Client: The target is an AraC family transcriptional regulator from Hymenobacter sp.

Target sequence: MPTASAPPADHTPPAEPEQLRQWQEVALPHLSDIQFGPAELARLLALSERTLYRRLGELAGLTPAAWLRELRLDYARRLLEDGRFSTVSEVAHACGFATAKHFGTLYTERFGRKPSDYRT

Starting minibinder: MEERARRVARALVEAFRSQGMDLYDVAVPFNVNRNELAKELGPGMSPEEQYAFINRVIELVVERYRAQ

A model of the two together, with the target as the first chain:
Amino acid sequence: MPTASAPPADHTPPAEPEQLRQWQEVALPHLSDIQFGPAELARLLALSERTLYRRLGELAGLTPAAWLRELRLDYARRLLEDGRFSTVSEVAHACGFATAKHFGTLYTERFGRKPSDYRT
Amino acid sequence: MEERARRVARALVEAFRSQGMDLYDVAVPFNVNRNELAKELGPGMSPEEQYAFINRVIELVVERYRAQ
């Protein structure tokens, strides 16, 4: 199990891949909430927004907003692959995208495949 | 409100774990059925209260899963 590189404090933090996984788990059930963003994530992690920005830059090379957008798109891919949704619109809203059209554009740009293609 | 959220979260975690669900599996109902769950779990609350309530329940569910 990898060890975090941060200087020692009262606690040994988890290794970088494990810490990103733990933060993904915290964010994941909130993704359909359009109001859930960097400030809300920082609050759930008990971090200032400044610390969150710094740590995600170190851990993933992304701003918190970009990291959450990537997480939403990755979650959408998992939902589409699972085939448990009725419509593309349902997947879009479950992942916090306001419209299926904008979601489809972002998804296709990111993954090279249309969300509608999963439902053949 | 807080007492109810803790009771609901405890019951949900027990049910989810008895089915072998990980946090990815658990997130699905909160994201796909969020508004319906908020209404079912917080009857008699205003929409704003239901929003706060379901967010608190989710937070407590995740905390219990990670606290092993």
């Amino acid at each position: 199990m990898p060890t975090a590189s941060a200087p020692p404090a009262d606690h040994t933090p988890p290794a970088e891949p494990e810490q990103l996984r733990q933060w993904q788990e915290v964010a994941l059930p909130h993704l359909s909430d359009i109001q859930f963003g960097p400030a809300e994530l920082a609050r759930l992690l008990a971090l200032s927004e400044r610390t969150l920005y710094r740590r995600l830059g170190e851990l993933a090379g992304l701003t918190p907003a970009a990291w959450l957008r990537e997480l939403r798109l990755d979650y959408a891919r998992r939902l589409l692959e699972d085939g448990r949704f009725s419509t593309v619109s349902e997947v879009a809203h479950a992942c916090g995208f306001a419209t299926a059209k904008h979601f489809g554009t972002l998804y296709t740009e990111r993954f090279g495949r249309k969300p509608s293609d999963y439902r053949t | 409100m807080e007492e109810r959220a803790r009771r609901v979260a405890r019951a949900l975690v027990e049910a989810f774990r008895s089915q072998g669900m990980d946090l990815y599996d658990v997130a699905v109902p909160f994201n796909v059925n969020r508004n319906e769950l908020a209404k079912e779990l917080g009857p008699g609350m205003s929409p704003e209260e239901q929003y706060a309530f379901i967010n608190r329940v989710i937070e407590l569910v995740v905390e219990r899963y990670r606290a092993q």

Consultant: All the structures and binding changes here are computed predictions, not laboratory measurements.

Client: What does Asn31Thr + Arg66Ile do to the starting binder?

Consultant: It is computed to be strongly unfavorable. Binder Asn31, in helix 2, hydrogen bonds to the target's backbone at Leu28, Leu31 and Ser32, and also to Tyr75. Binder Arg66, in helix 3, bonds to target Gln22. The mutant has no reliable docked arrangement. Threonine probably cannot reproduce the amide's network, but either mutation could be responsible.

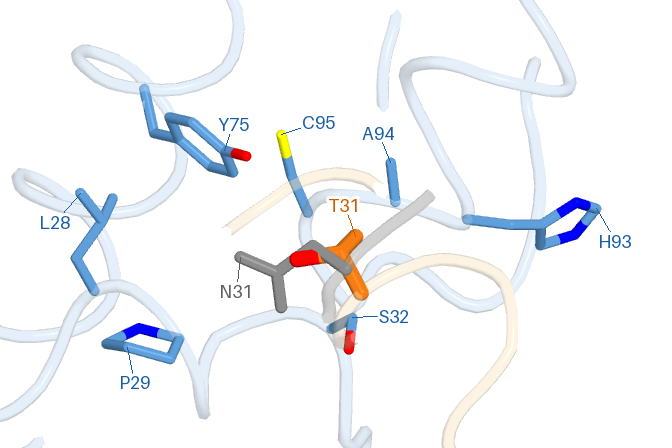
Asn31Thr near target Leu28, Ser32 and Tyr75, with the old side chain gray, the new one orange and target residues blue. Only one of the repeated predictions is pictured each time, with dashes for its possible hydrogen bonds; the text follows the consensus of the predictions, so the two can differ.

Client: What about Leu23Val + Glu59Asp?

Consultant: That pair is computed to be unfavorable. Binder Val23 still rests against target Glu25. In helix 3, the shorter Asp59 stays against target Leu44 but trades a salt bridge with Arg43 for a hydrogen bond to His30. The loss of reach may matter, though it is not tested alone.

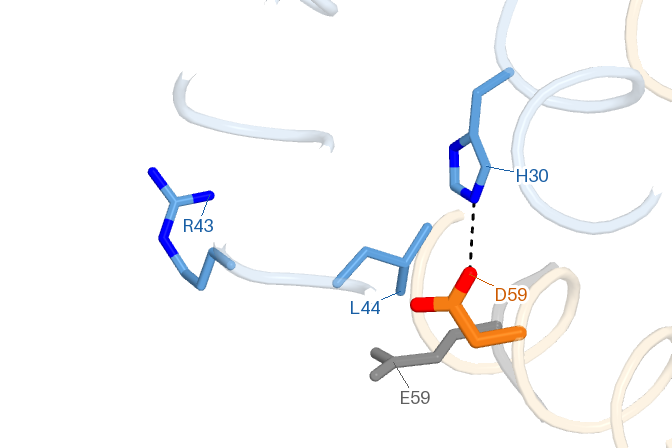
Glu59Asp beside target His30, Arg43 and Leu44.

Client: And Asn33His + Tyr51His?

Consultant: This mutant is computed to be favorable and becomes the running best. Binder position 33 makes no lasting target contact either way. His51, in helix 3, touches and hydrogen bonds to target Asp33 just as tyrosine does, and binder Asn55 gains a bond to the same aspartate. That extra bond may help, but neither mutation can take the credit alone.

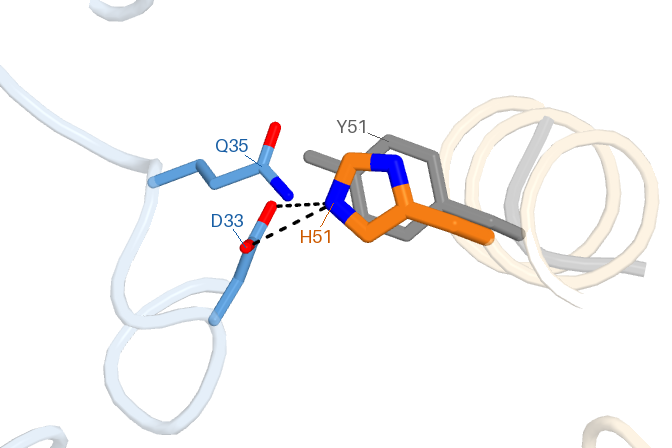
Tyr51His with target Asp33 and Gln35.

Client: How does Asn35His + Glu40Arg fare on that background?

Consultant: It is computed to be neutral, so the running best stays. Neither binder position engages the target before or after, which may be why even a charge reversal is tolerated.

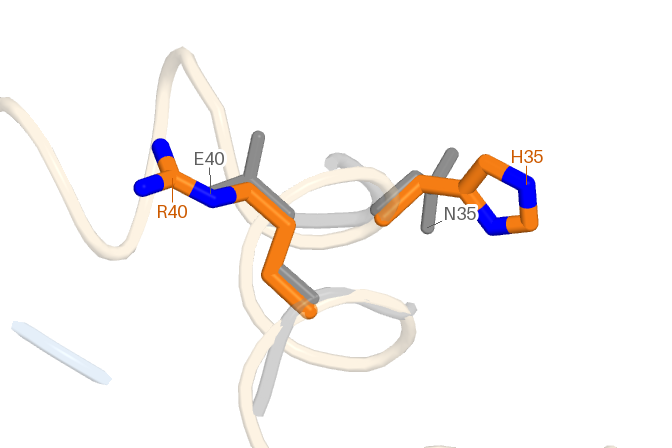
Asn35His + Glu40Arg, with no target residue close enough to draw.

Client: What happens with Tyr24Glu + Val32Lys?

Consultant: The pair is computed to be very unfavorable, and no dependable binding mode emerges. In helix 2 of the running best, Tyr24 lies against target Leu28 and Arg78, while Val32 grazes target Ala94. Replacing a ring and a hydrophobic group with charges plausibly disrupts this partly nonpolar contact.

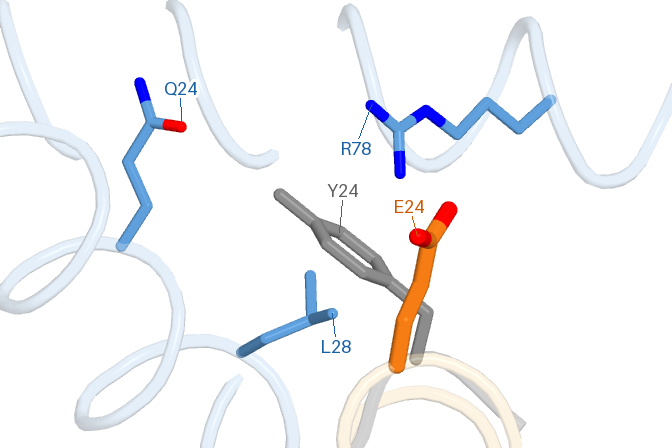
Tyr24Glu laid onto the earlier design's pose, near target Gln24, Leu28 and Arg78.

Client: And Asn31Ser + Val62Leu?

Consultant: These are computed to be strongly unfavorable together, with the binder's placement left uncertain. Serine is polar, but probably too short to span the target partners of binder Asn31. Leucine also adds bulk where binder Val62, in helix 3, meets target Val26, so the blame cannot be divided.

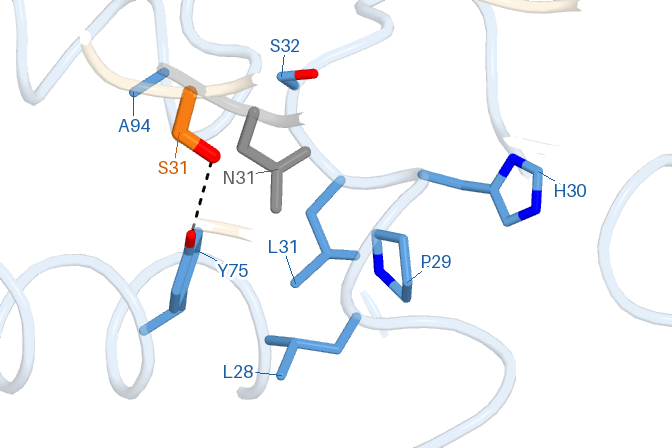
Asn31Ser among target Leu28, Leu31, Ser32 and Tyr75.

Client: What does Val32Phe do?

Consultant: It is computed to be favorable, and it joins the running best. Where the binder's valine only brushes target Ala94, phenylalanine settles against Leu79, Phe85, Glu90 and Ala94. The ring appears to cover a largely hydrophobic patch beyond valine's reach. Binder Tyr24 also gains a hydrogen bond to target Asp82.

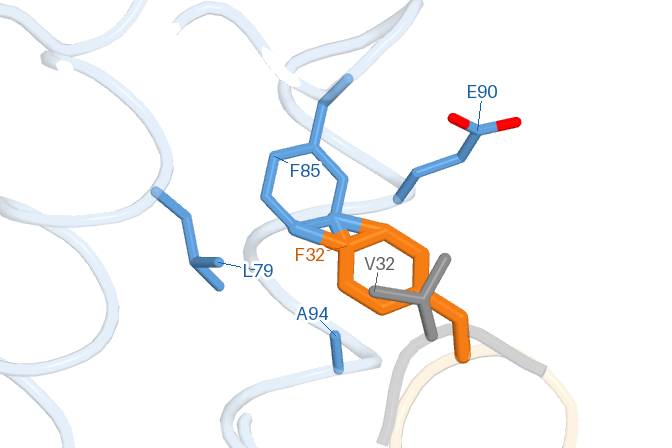
Val32Phe with target Leu79, Phe85, Glu90 and Ala94.

Client: What about Phe53Leu?

Consultant: The mutation is computed to be neutral and is not kept. Neither side chain at this position in the binder's helix 3 has a persistent target contact.

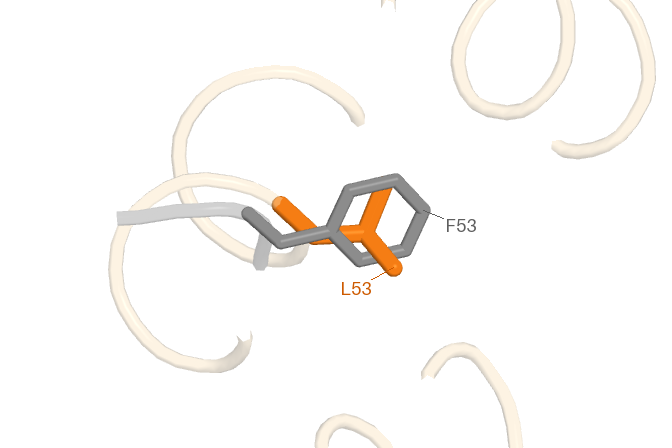
Phe53Leu, with no target residue near enough to show.

Client: How about Phe32Leu + His51Asn?

Consultant: This mutant is computed to be highly unfavorable. Binder Leu32 fails to hold the patch around target Leu79 and Phe85, and Asn51 only skims target Asp33, without histidine's hydrogen bond. Binder Tyr24 loses its bond to target Asp82 too. Both replacements seem to fall short of their partners, though their separate costs are unknown.

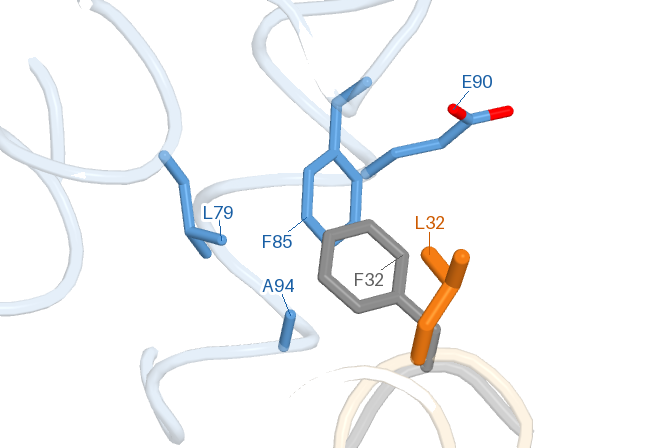
Phe32Leu near target Leu79, Phe85, Glu90 and Ala94.

Client: And His51Glu + Glu59Gln?

Consultant: Together they are computed to be unfavorable. Binder Glu51 puts a negative charge beside target Asp33, and the bonds from binder positions 51 and 55 to that aspartate disappear. Position 59 touches target Leu44 both before and after, so repulsion at 51 is the likelier cause.

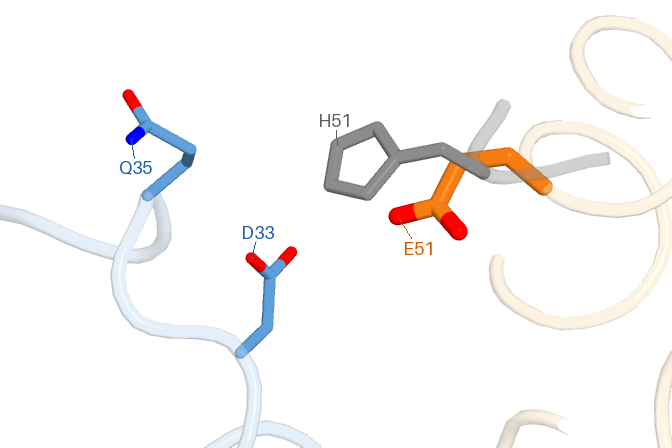
His51Glu beside target Asp33 and Gln35.

Client: What does His51Arg give?

Consultant: It is computed to be neutral, and His51 stays. The binder's arginine forms a salt bridge with target Asp33 and leans on Gln35. That may simply match the value of histidine's hydrogen bond, since an exposed ion pair competes with water and restrains a flexible side chain.

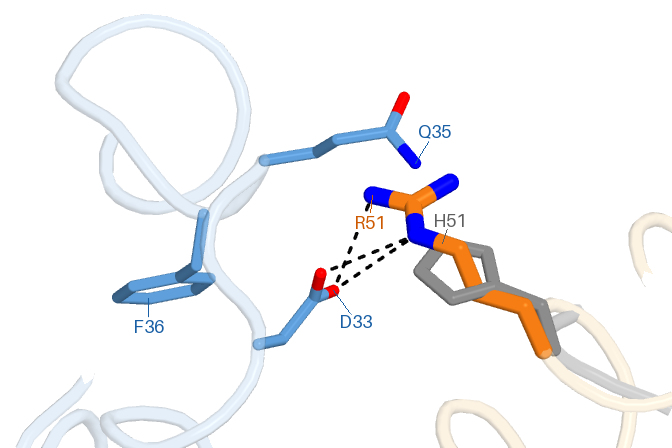
His51Arg with target Asp33, Gln35 and Phe36.

Client: What about Tyr24Ala + Asn31Leu?

Consultant: The combination is computed to be strongly unfavorable. Alanine gives up binder Tyr24's contacts with target Tyr75, Arg78 and Asp82. Binder Leu31 still fits against target Leu28, Pro29, Leu31 and Tyr75, but its side chain cannot hydrogen bond. Both losses probably contribute.

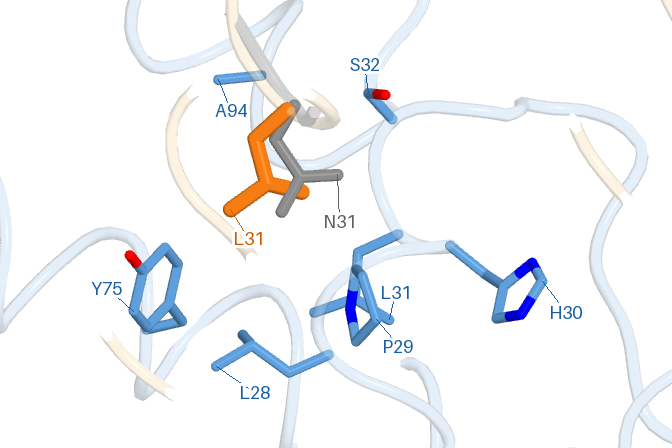
Asn31Leu near target Leu28, Pro29, Leu31 and Tyr75.

Client: And Val28Asn + Val62Thr?

Consultant: That mutant is computed to be very unfavorable, and the binder shifts on the target. Binder position 28, in helix 2, loses its light touch on target Tyr75, and position 62 leaves target Val26. Both mutations add polarity, which may suit those surfaces poorly even though threonine has nearly valine's shape.

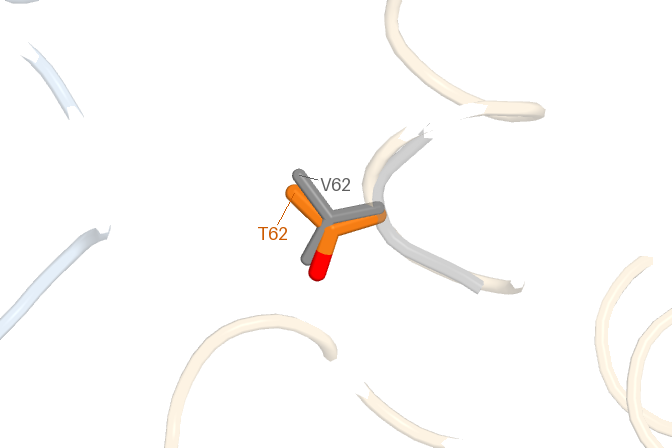
Val62Thr with the old binder laid onto the new pose and no target residue close enough to draw.

Client: How does Tyr24Trp + Glu59Val compare?

Consultant: It is computed to be unfavorable. Binder Trp24 covers target Leu28, Tyr75 and Arg78 but lacks tyrosine's hydrogen bond to Asp82. Binder Val59 makes only glancing contact with target His30 and Leu44. The larger ring apparently does not make up for what the pair gives away.

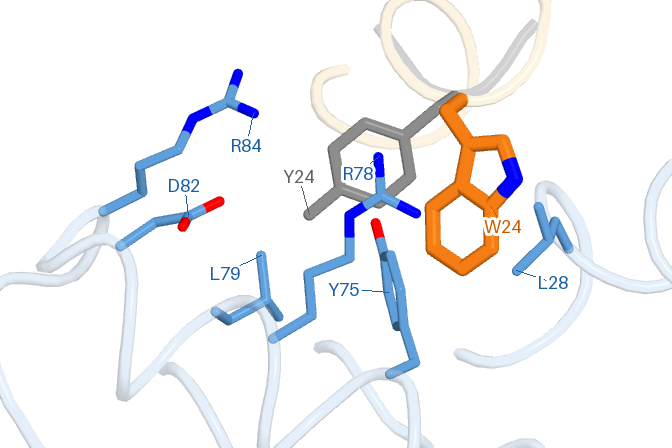
Tyr24Trp with target Leu28, Tyr75, Arg78 and Asp82.

Client: What does Ile58Leu do?

Consultant: On its own it is computed to be strongly unfavorable, leaving no trustworthy model of the complex. Binder Ile58, in helix 3, sits against target Pro29 and His30. Leucine is the same size and similarly hydrophobic but branches farther from the backbone, which suggests that exact shape matters here.

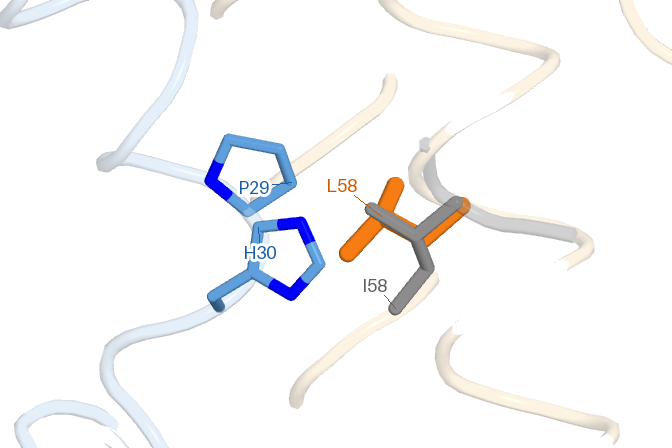
Ile58Leu laid onto the earlier design's pose, beside target Pro29 and His30.

Client: And Val28Ser + Phe32Lys?

Consultant: The pair is computed to be unfavorable. Binder Ser28 grazes target Tyr75 much as valine does, while Lys32 keeps only target Phe85 from the ring's former partners. Binder Tyr24 also switches its hydrogen bond from target Asp82 to Arg78. Poorer coverage of the hydrophobic patch is a plausible cause.

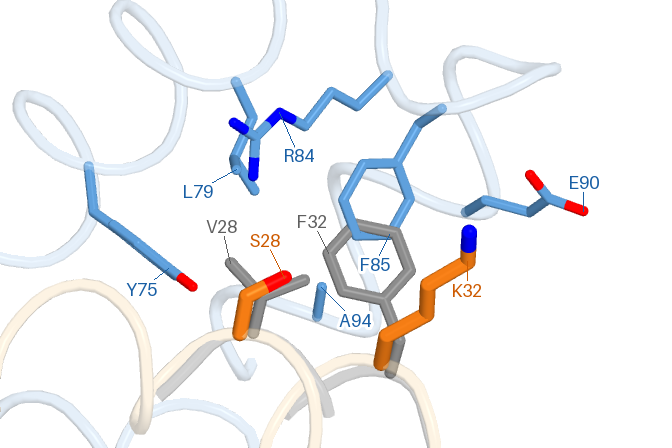
Phe32Lys and Val28Ser near target Tyr75, Leu79, Phe85 and Ala94.

Client: What about Pro29His + Asn55Phe?

Consultant: This mutant is computed to be favorable, making it the running best. Binder Phe55, in helix 3, gives up asparagine's hydrogen bond to target Asp33 and nestles against His30, Phe36, Glu40, Arg43 and Leu44. That broad contact is a likely source of the gain. Binder position 29 has no stable target contact either way, but removing proline could relax helix 2, so it may contribute. Binder Val28 now rests on target Tyr75 and Leu79, and binder Arg66 forms a salt bridge with target Glu25.

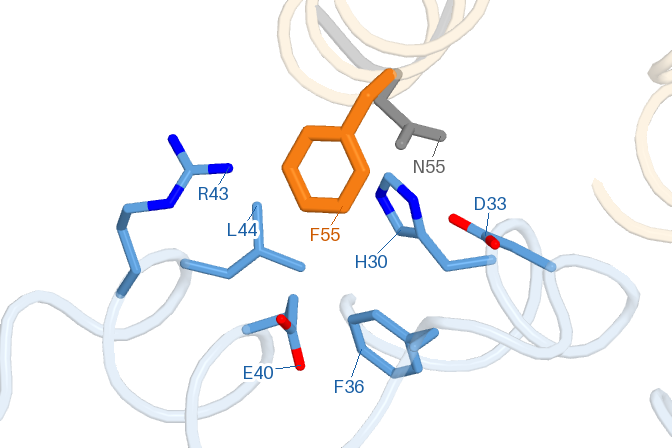
Asn55Phe among target His30, Phe36, Glu40, Arg43 and Leu44.

Client: And Asn31Leu by itself on that design?

Consultant: It is computed to be unfavorable. Binder Leu31 fills much the same space and keeps a backbone hydrogen bond to target Ser32, but the side-chain bonds to the target's backbone and Tyr75 are gone. With the mutation isolated, the inference is firmer that packing cannot replace the amide's network.

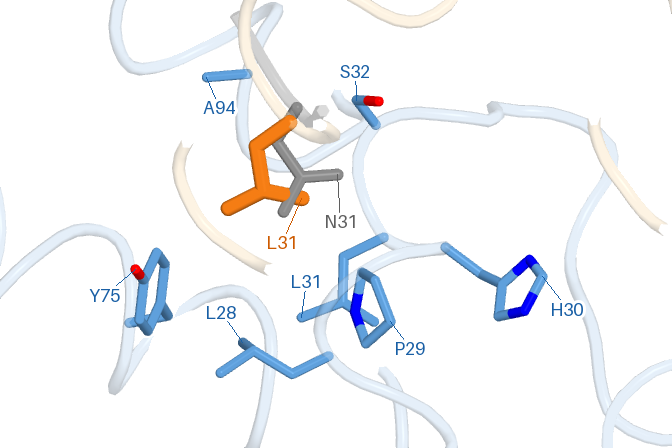
Asn31Leu with target Leu28, Leu31, Ser32 and Tyr75.

Client: Which design is best overall?

Consultant: The one carrying Pro29His + Val32Phe + Asn33His + Tyr51His + Asn55Phe. It is predicted to bind far better than the start, and its interface is modelled with confidence.

Final sequence: MEERARRVARALVEAFRSQGMDLYDVAVHFNFHRNELAKELGPGMSPEEQHAFIFRVIELVVERYRAQ

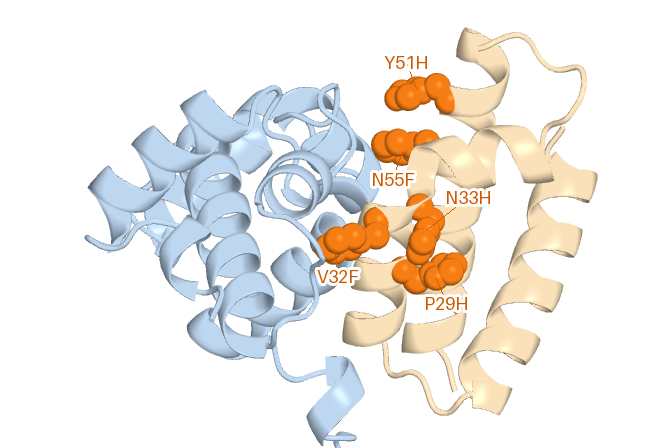
The whole final complex, with the target pale blue, the binder pale orange and side chains that differ from the start as orange spheres.

Client: So what does this target want from a binder?

Consultant: The predictions favor a polar anchor flanked by well-fitted hydrophobic contacts. The anchor is binder Asn31, bonding to the target's backbone at Leu28, Leu31 and Ser32. On one side, binder Phe32 covers target Leu79 and Ala94, supported by Tyr24 and Val28 around target Tyr75. On the other, binder Phe55 lies against target Phe36 and Leu44, Ile58 fits Pro29 and His30, and Val62 meets Val26. At binder position 51, they favor a donor that reaches target Asp33, with histidine and arginine doing about equally well.

They argue against replacing binder Asn31 or Ile58, even with a residue of similar size. Judging from paired mutations, and so less certainly, they also disfavor an acid at 51, losing the rings at 24 or 32, polar residues at 28 or 62, and shortening Glu59. The substitutions tried away from the interface, at binder positions 35, 40 and 53, make little predicted difference.